# Side-chain swaps in a nanobody against ribosomal protein bS20

The target is the bacterial small ribosomal subunit protein bS20.

Target sequence: MPHTRSAKKNMRKSHKARLRNRSAKSAMRTAIRKVLASSSPEEATEALRRATSVIDRTAKKGIIHKNTAARYKSRLARIVQNLVQA

Starting nanobody, numbered sequentially along the chain: QVQLQESGGGLVQAGGSLRLSCAASGRSLSTFNVGWYRQAPGKEREFVATITYSGVTDYADSVKGRFTISRDNAKNTVYLQMNSLKPEDTAVYYCAAVGSVEPRRVYRRPSEYTYWGQGTQVTVSS

This is the structural model for those sequences.
């Protein structure tokens, strides 16, 4: 039984997944930072739309839990709402 | 727009203590991670300490056990208590802030921070 070949395949799959996850999380964090750095209601609203899309895609890929995604979106939406209504 | 203003720098003898303050205006720091960085002449900016908006802290190895970062959201201010100061700690100290929704995720790289103060000089004489 070639267990070495099976272990080698599992290690390659795990490494590929880690690289994809790290890249996706980095992109998500960049989008979130743009929302929180927004200086106008218009900028913030557009940044929120983009960040929501990235967060949803990240969750759909299983990279973050859906509850985590919901929490991030809720917090961002509340922050933007306060900027727009001020 | 977050404006950051450092204070508390000065001249101190080795073994002494200083407390730096980073006061923010424009927006509340309650959604921001705040970090301290330092730069000595001819050197690159160096990470010193960071605190997340939820209070999780991280420190450079060179300052662990000697420096303590803390925050007071009611005063919109972050502090760096510096004890057992060494001549090697001589630098301009900068505070920096970045918004976050990840309560335990620390950021160490200066490029990750959005807002920066103008710096305060700390000089440790032997």
């Amino acid at each position: 039984m070639p267990h070495t070949r099976s272990a080698k395949k599992n290690m390659r799959k795990s490494h590929k997944a880690r690289l994809r996850n790290r890249s996706a999380k980095s992109a998500m964090r960049t989008a979130i930072r743009k929302v929180l750095a927004s200086s106008s209601p218009e900028e913030a609203t557009e940044a929120l739309r983009r960040a929501t899309s990235v967060i949803d895609r990240t969750a759909k890929k299983g990279i973050i839990h859906k509850n985590t995604a919901a929490r991030y979106k809720s917090r961002l939406a509340r922050i933007v709402q306060n900027l727009v209504q001020a | 727009q977050v404006q950051l203003q450092e204070s508390g720098g000065g001249l101190v003898q080795a073994g002494g203590s200083l407390r730096l303050s980073c006061a923010a205006s424009g927006r509340s720091l309650s959604t921001f991670n705040v970090g301290w960085y330092r730069q000595a002449p001819g050197k690159e900016r160096e990470f010193v300490a960071t605190i997340t908006y939820s209070g999780v802290t991280d420190y450079a190895d060179s300052v662990k056990g000697r420096f303590t970062i803390s925050r007071d959201n009611a005063k919109n201010t972050v502090y760096l208590q510096m004890n057992s100061l060494k001549p090697e700690d001589t630098a301009v100290y900068y505070c920096a802030a970045v918004g976050s929704v990840e309560p335990r995720r620390v950021y160490r790289r200066p490029s990750e921070y959005t807002y920066w103060g103008q710096g305060t000089q700390v000089t440790v004489s032997s």

All structures and binding outcomes described here are computed predictions, not assay results.

## 1. Glu102→Asp and Arg105→Val

For Glu102→Asp with Arg105→Val, both in CDR3, the predicted binding verdict is unfavorable relative to the starting design. Originally, Glu102 forms a salt bridge with target Arg29 and rests on Tyr72, while Arg105 touches Arg29 despite their like charges. The variant cannot be placed reliably; losing contact may outweigh the relief from repulsion.

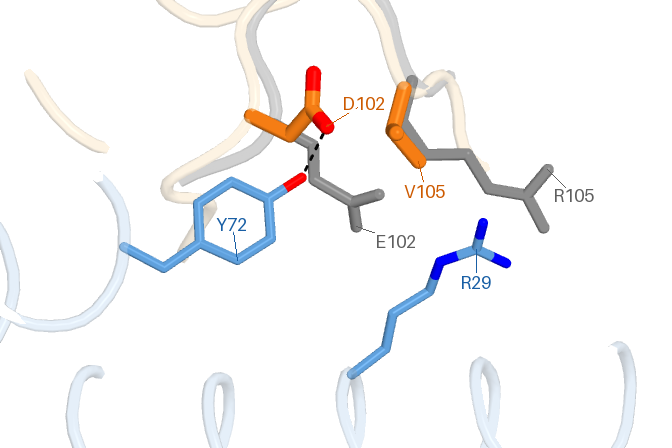
Glu102→Asp and Arg105→Val, with old side chains gray, new ones orange, and target Arg29 and Tyr72 blue. Dashes in these pictures mark polar contacts in a single prediction; the text goes by what most predictions agree on, which may be fewer bonds.

## 2. Tyr53→Arg, Val101→Phe and Arg105→Asn

With Tyr53→Arg, Val101→Phe and Arg105→Asn in place, modelled engagement is far worse than for the current lead, still the starting design. There, CDR2 Tyr53 lies against target Arg75, and CDR3 Val101 sits among target Ile32, Tyr72, Arg75 and Leu76. No dependable pose emerges, but charge repulsion at 53 and crowding at 101 are plausible causes.

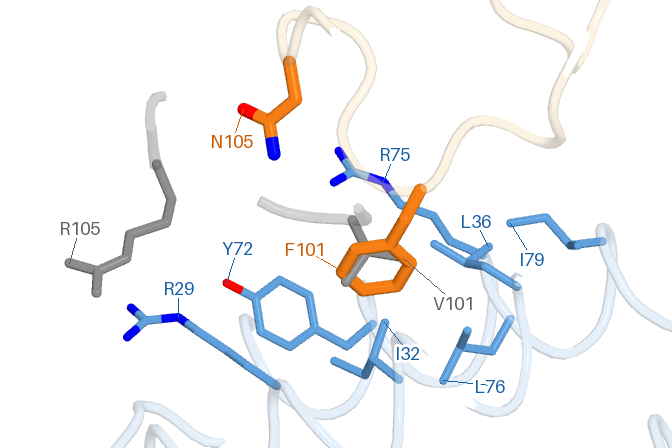
Val101→Phe and Arg105→Asn, with target Arg29, Ile32, Tyr72, Arg75 and Leu76.

## 3. Ser100→Asp, Glu102→Gln and Tyr115→Lys

If Ser100→Asp, Glu102→Gln and Tyr115→Lys are engineered into CDR3, a far looser partner is expected. The swaps put a charge near target Leu36, neutralize the acid paired with target Arg29, and replace a tyrosine hydrogen-bonded to the target backbone at Ala37. With the new geometry uncertain, any could contribute.

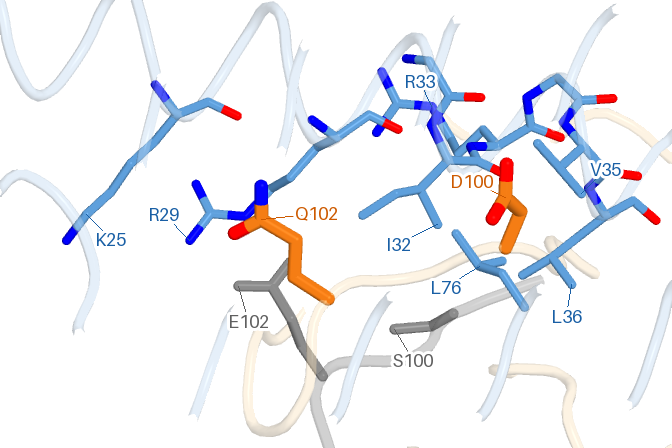
Glu102→Gln and Ser100→Asp laid onto the earlier pose, with target Arg29, Ile32 and Leu36.

## 4. Thr31→Glu

Binding is evaluated for Thr31→Glu in CDR1, which is predicted to help, and this variant becomes the current lead. Glu31 keeps threonine's contact with target Ile79, and binder residues 30, 31 and 100 gain backbone hydrogen bonds to target Arg75. Binder Tyr107 and Tyr115 lose their respective contacts with Arg29 and Ala37. Better seating around Arg75 probably outweighs those losses.

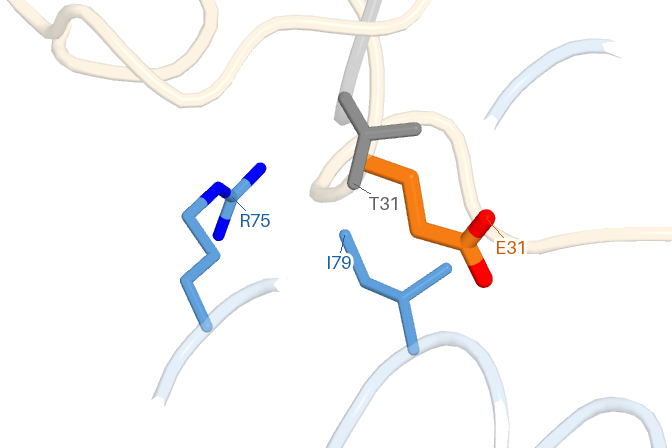
Thr31→Glu, with target Arg75 and Ile79.

## 5. Val101→Ile

I would call Val101→Ile a loser for predicted binding. Isoleucine touches the same target residues as valine, but binder Ser30 and Ser100 lose their backbone hydrogen bonds to target Arg75. In this setting, the extra carbon may nudge the loops out of position.

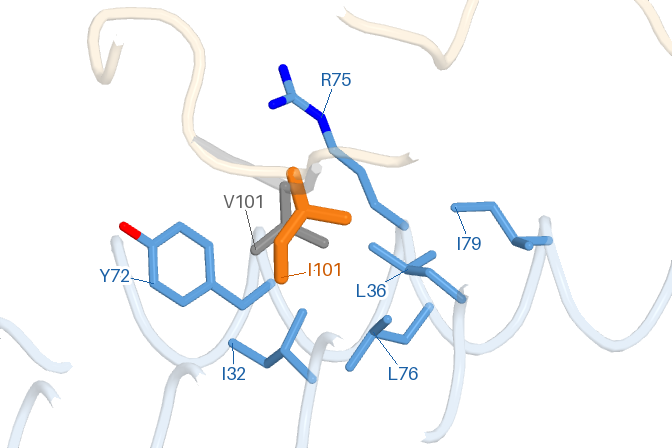
Val101→Ile, with target Ile32, Tyr72, Arg75 and Leu76.

## 6. Glu31→Val and Val101→Ile

The variant with Glu31→Val and Val101→Ile behaves as a compromised binder in the model. In a shifted pose, Val31 meets target Arg78, Ile79 and Asn82, and binder Arg27 reaches target Asn82 and Leu83. Ile101 gains a backbone hydrogen bond to target Arg75, but binder residues 30, 31 and 100 lose theirs and Tyr53 loses its packing there, which may explain the decline.

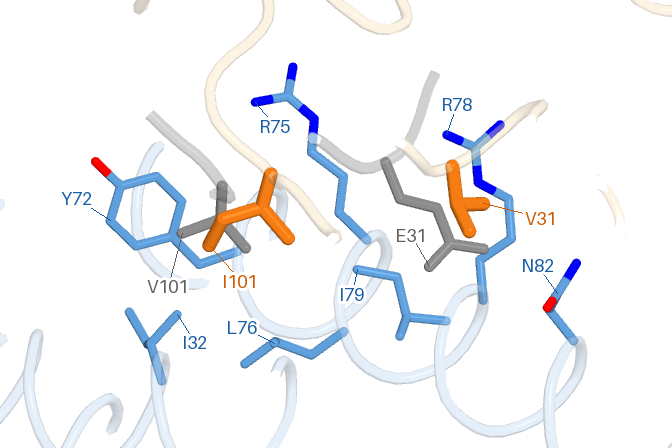
Val101→Ile and Glu31→Val, with target Tyr72, Arg75, Arg78, Ile79 and Asn82.

## 7. Gly99→Leu and Val101→Ile

For Gly99→Leu with Val101→Ile, the computed verdict is favorable, and both swaps enter the current lead. Whereas CDR3 Gly99 only grazes target Leu36, leucine settles against Leu36 and Ile79; Ile101 keeps valine's neighbors. The pose shifts, bringing binder Arg27 to target Asn82, Leu83 and Ala86. The binder gives up Ser30's bond to Arg75, Glu31's contact with Ile79 and Glu102's salt bridge to Arg29. Comparison with step 5 credits Leu99, probably because it buries hydrophobic surface that glycine leaves uncovered.

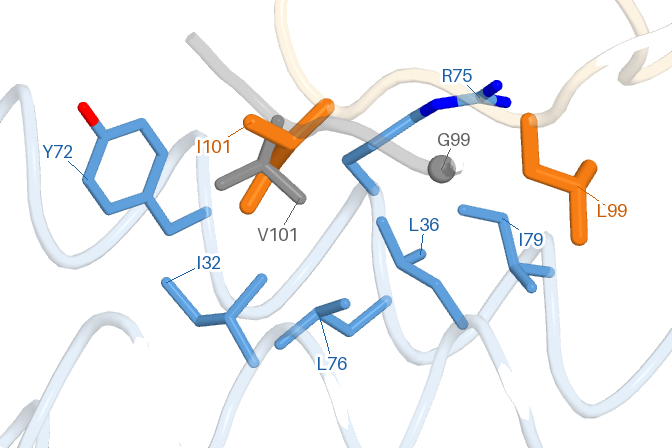
Val101→Ile and Gly99→Leu, with target Ile32, Leu36, Leu76 and Ile79.

## 8. Arg27→Met and Ser100→Tyr

With Arg27→Met and Ser100→Tyr in place, predicted engagement falls far below that of the current lead, and no trustworthy pose remains. Methionine cannot reproduce the side-chain hydrogen bond from CDR1 Arg27 to target Asn82, and tyrosine may be too bulky where Ser100 makes its backbone bond to target Arg75.

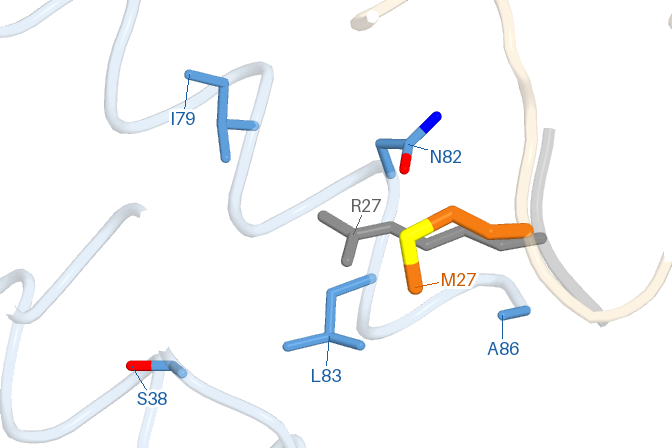
Arg27→Met laid onto the earlier pose, with target Asn82, Leu83 and Ala86.

## 9. Gly26→Ala and Tyr53→Arg

If Gly26→Ala and Tyr53→Arg are introduced, the target is expected to find the nanobody a looser partner. The binder docks differently, and CDR1 residue 26 loses its faint contact with target Ala86. Tyrosine's packing and hydrogen bond with target Arg75 give way to a positive charge near Arg71 and Arg75, suggesting repulsion.

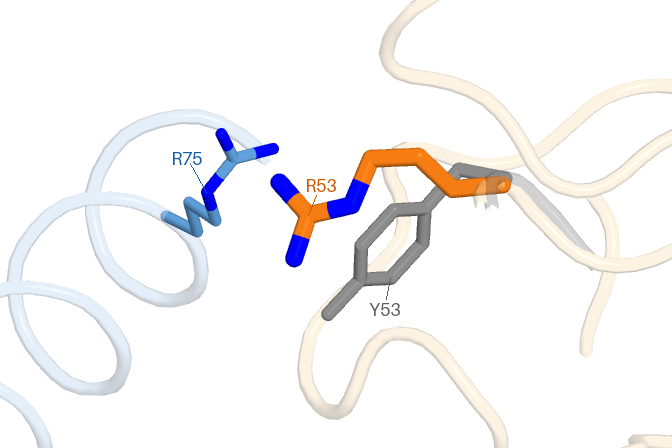
Tyr53→Arg with target Arg75, the old binder laid onto the new pose.

## 10. Arg27→Leu and Ile101→Gln

Binding is computed for Arg27→Leu with Ile101→Gln, which together hurt it greatly. The complex is too uncertain to inspect. However, leucine cannot replace arginine's hydrogen bond to target Asn82, and polar glutamine seems ill suited to the pocket lined by target Ile32 and Leu76.

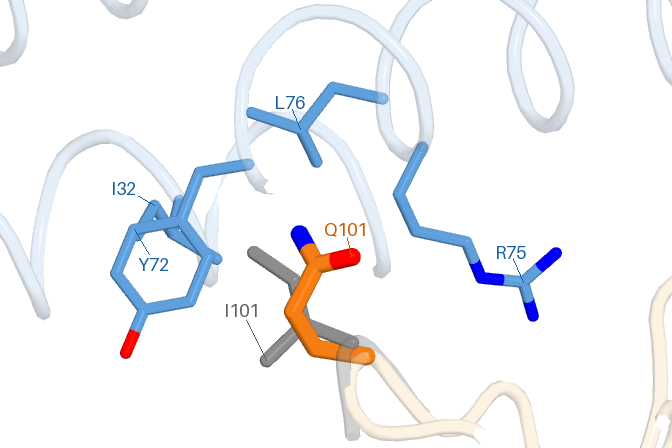
Ile101→Gln laid onto the earlier pose, with target Ile32, Tyr72, Arg75 and Leu76.

## 11. Ser28→Ala, Tyr53→Asn and Leu99→Ile

I would call the combination of Ser28→Ala, Tyr53→Asn and Leu99→Ile a heavy loss for predicted binding. No clear pose survives. The backbone bond from CDR1 Ser28 to target Asn82 could in principle tolerate alanine, but asparagine offers target Arg75 no aromatic ring, and isoleucine's earlier branch may fit target Leu36 and Ile79 poorly.

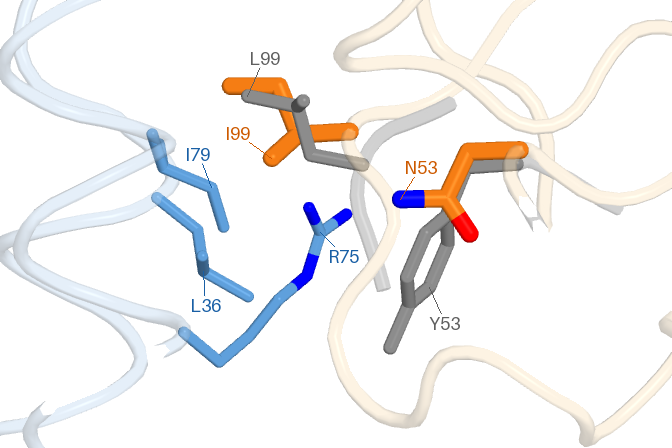
Leu99→Ile and Tyr53→Asn laid onto the earlier pose, with target Leu36, Arg75 and Ile79.

## 12. Phe32→His

Variant Phe32→His behaves as a severely compromised binder in the prediction. CDR1 Phe32 only brushes target Asn82, and histidine makes no lasting contact. Yet binder Arg27 and Ser28 lose their bonds to Asn82, Arg27 leaves target Ala86, and binder Arg105 approaches the like-charged target Arg29. Phenylalanine may therefore support the shape of CDR1.

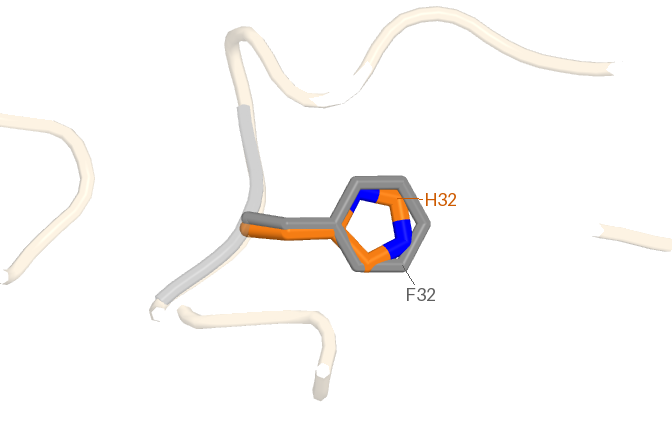
Phe32→His, the old binder laid onto the new pose, with no target residue near enough to draw.

## 13. Arg27→Ser, Phe32→His and Ser100→Trp

For Arg27→Ser, Phe32→His and Ser100→Trp, the modelled verdict is strongly unfavorable, with no reliable placement. His32 is already damaging alone. Shortening residue 27 may also forfeit target Asn82 and Leu83, while tryptophan may crowd the backbone bond to target Arg75.

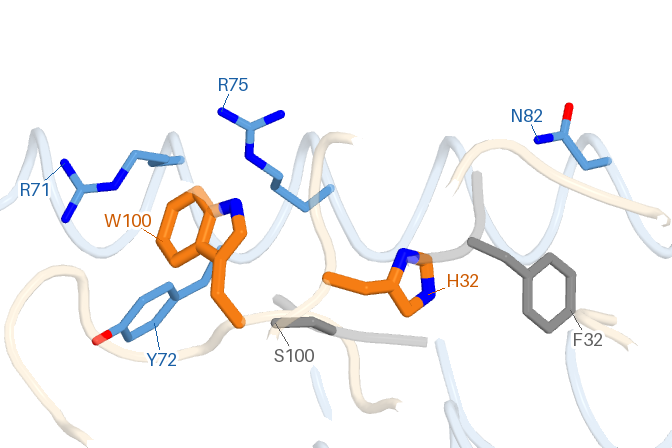
Ser100→Trp and Phe32→His, with target Arg71, Tyr72, Arg75 and Asn82.

## 14. Val56→Ser

With Val56→Ser in CDR2, the target is predicted to be engaged about as well as by the current lead. Neither side chain makes steady contact with it, which likely explains the indifference. The swap is not kept.

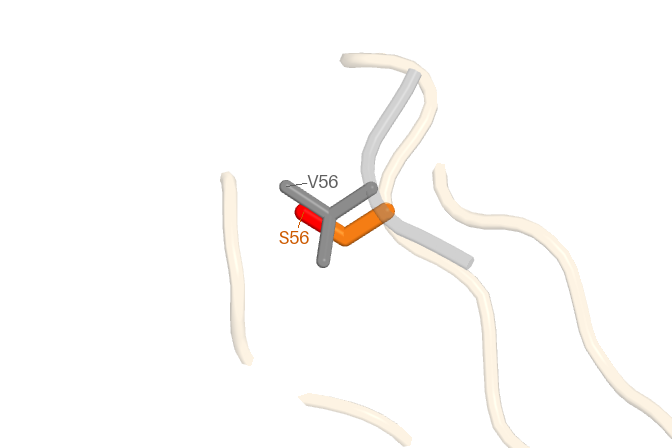
Val56→Ser, with no target residue near enough to draw.

## 15. Ser28→Asn, Glu31→Val and Arg104→Asn

If Ser28→Asn, Glu31→Val and Arg104→Asn are engineered in, a tighter partner is predicted, and all three join the current lead. Asn28 preserves the backbone bond to target Asn82. Val31 retains the backbone bond to target Arg75 and contact with Asn82, but sheds glutamate's salt bridges with Arg75 and Arg78 and its packing against Arg78. CDR3 residue 104 has no stable contact before or after, and binder Arg27 leaves target Ala86. These contacts do not explain the gain.

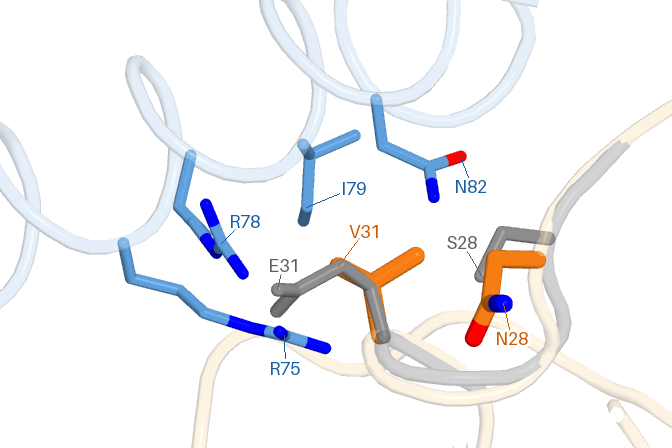
Glu31→Val and Ser28→Asn, with target Arg75, Arg78, Ile79 and Asn82.

## 16. Val31→Leu and Tyr53→Leu

Binding is modelled for Val31→Leu with Tyr53→Leu, which hurt it severely and leave the pose unresolved. Both original residues engage target Arg75. Leu53 lacks tyrosine's ring and hydroxyl, and the larger Leu31 may disturb the backbone bond, but their effects cannot be separated.

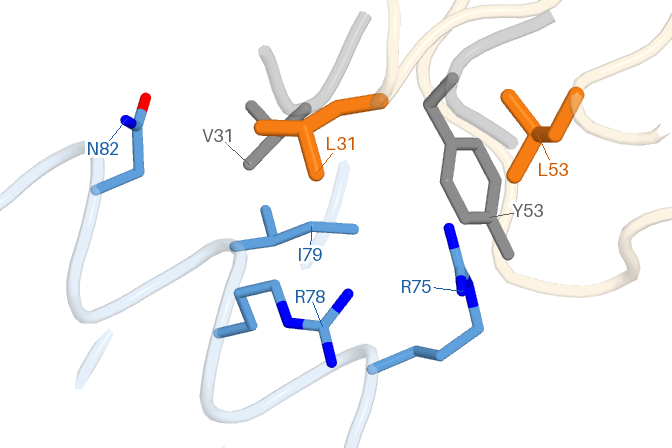
Val31→Leu and Tyr53→Leu, with target Arg75, Arg78, Ile79 and Asn82.

## What bS20 favors in a binder

The best design comes from step 15 and is predicted to bind far better than the start, through a confidently modelled interface. It carries Ser28→Asn, Thr31→Val, Gly99→Leu, Val101→Ile and Arg104→Asn.

Final sequence: QVQLQESGGGLVQAGGSLRLSCAASGRNLSVFNVGWYRQAPGKEREFVATITYSGVTDYADSVKGRFTISRDNAKNTVYLQMNSLKPEDTAVYYCAAVLSIEPNRVYRRPSEYTYWGQGTQVTVSS

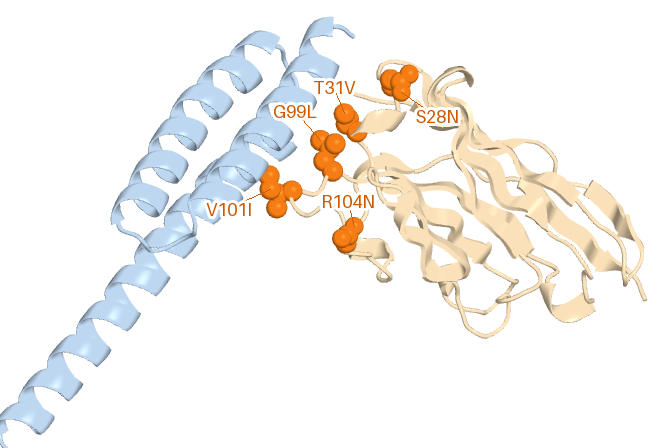
The final complex, with the target pale blue, the binder pale orange and side chains that differ from the start as orange spheres.

The predictions favor aliphatic CDR3 side chains against the target's helices: Leu99 on Leu36 and Ile79, and residue 101 among Ile32, Tyr72, Arg75 and Leu76. Isoleucine serves there alongside Leu99, although valine is better alongside Gly99.

They also favor surrounding target Arg75 with binder Tyr53 and backbone hydrogen bonds from Val31 and Ser100; an acid at 31 is not required. At the edges, binder Arg27 and Asn28 bond to target Asn82, apparently supported by binder Phe32, while Glu102 bonds to target Tyr72.

The predictions argue against histidine at binder position 32. Less certainly, because these swaps occur only in combinations, they disfavor replacing Arg27, Tyr53 or Glu102, placing positive charge near the target's arginines, enlarging Ser100, or making residue 101 polar or aromatic.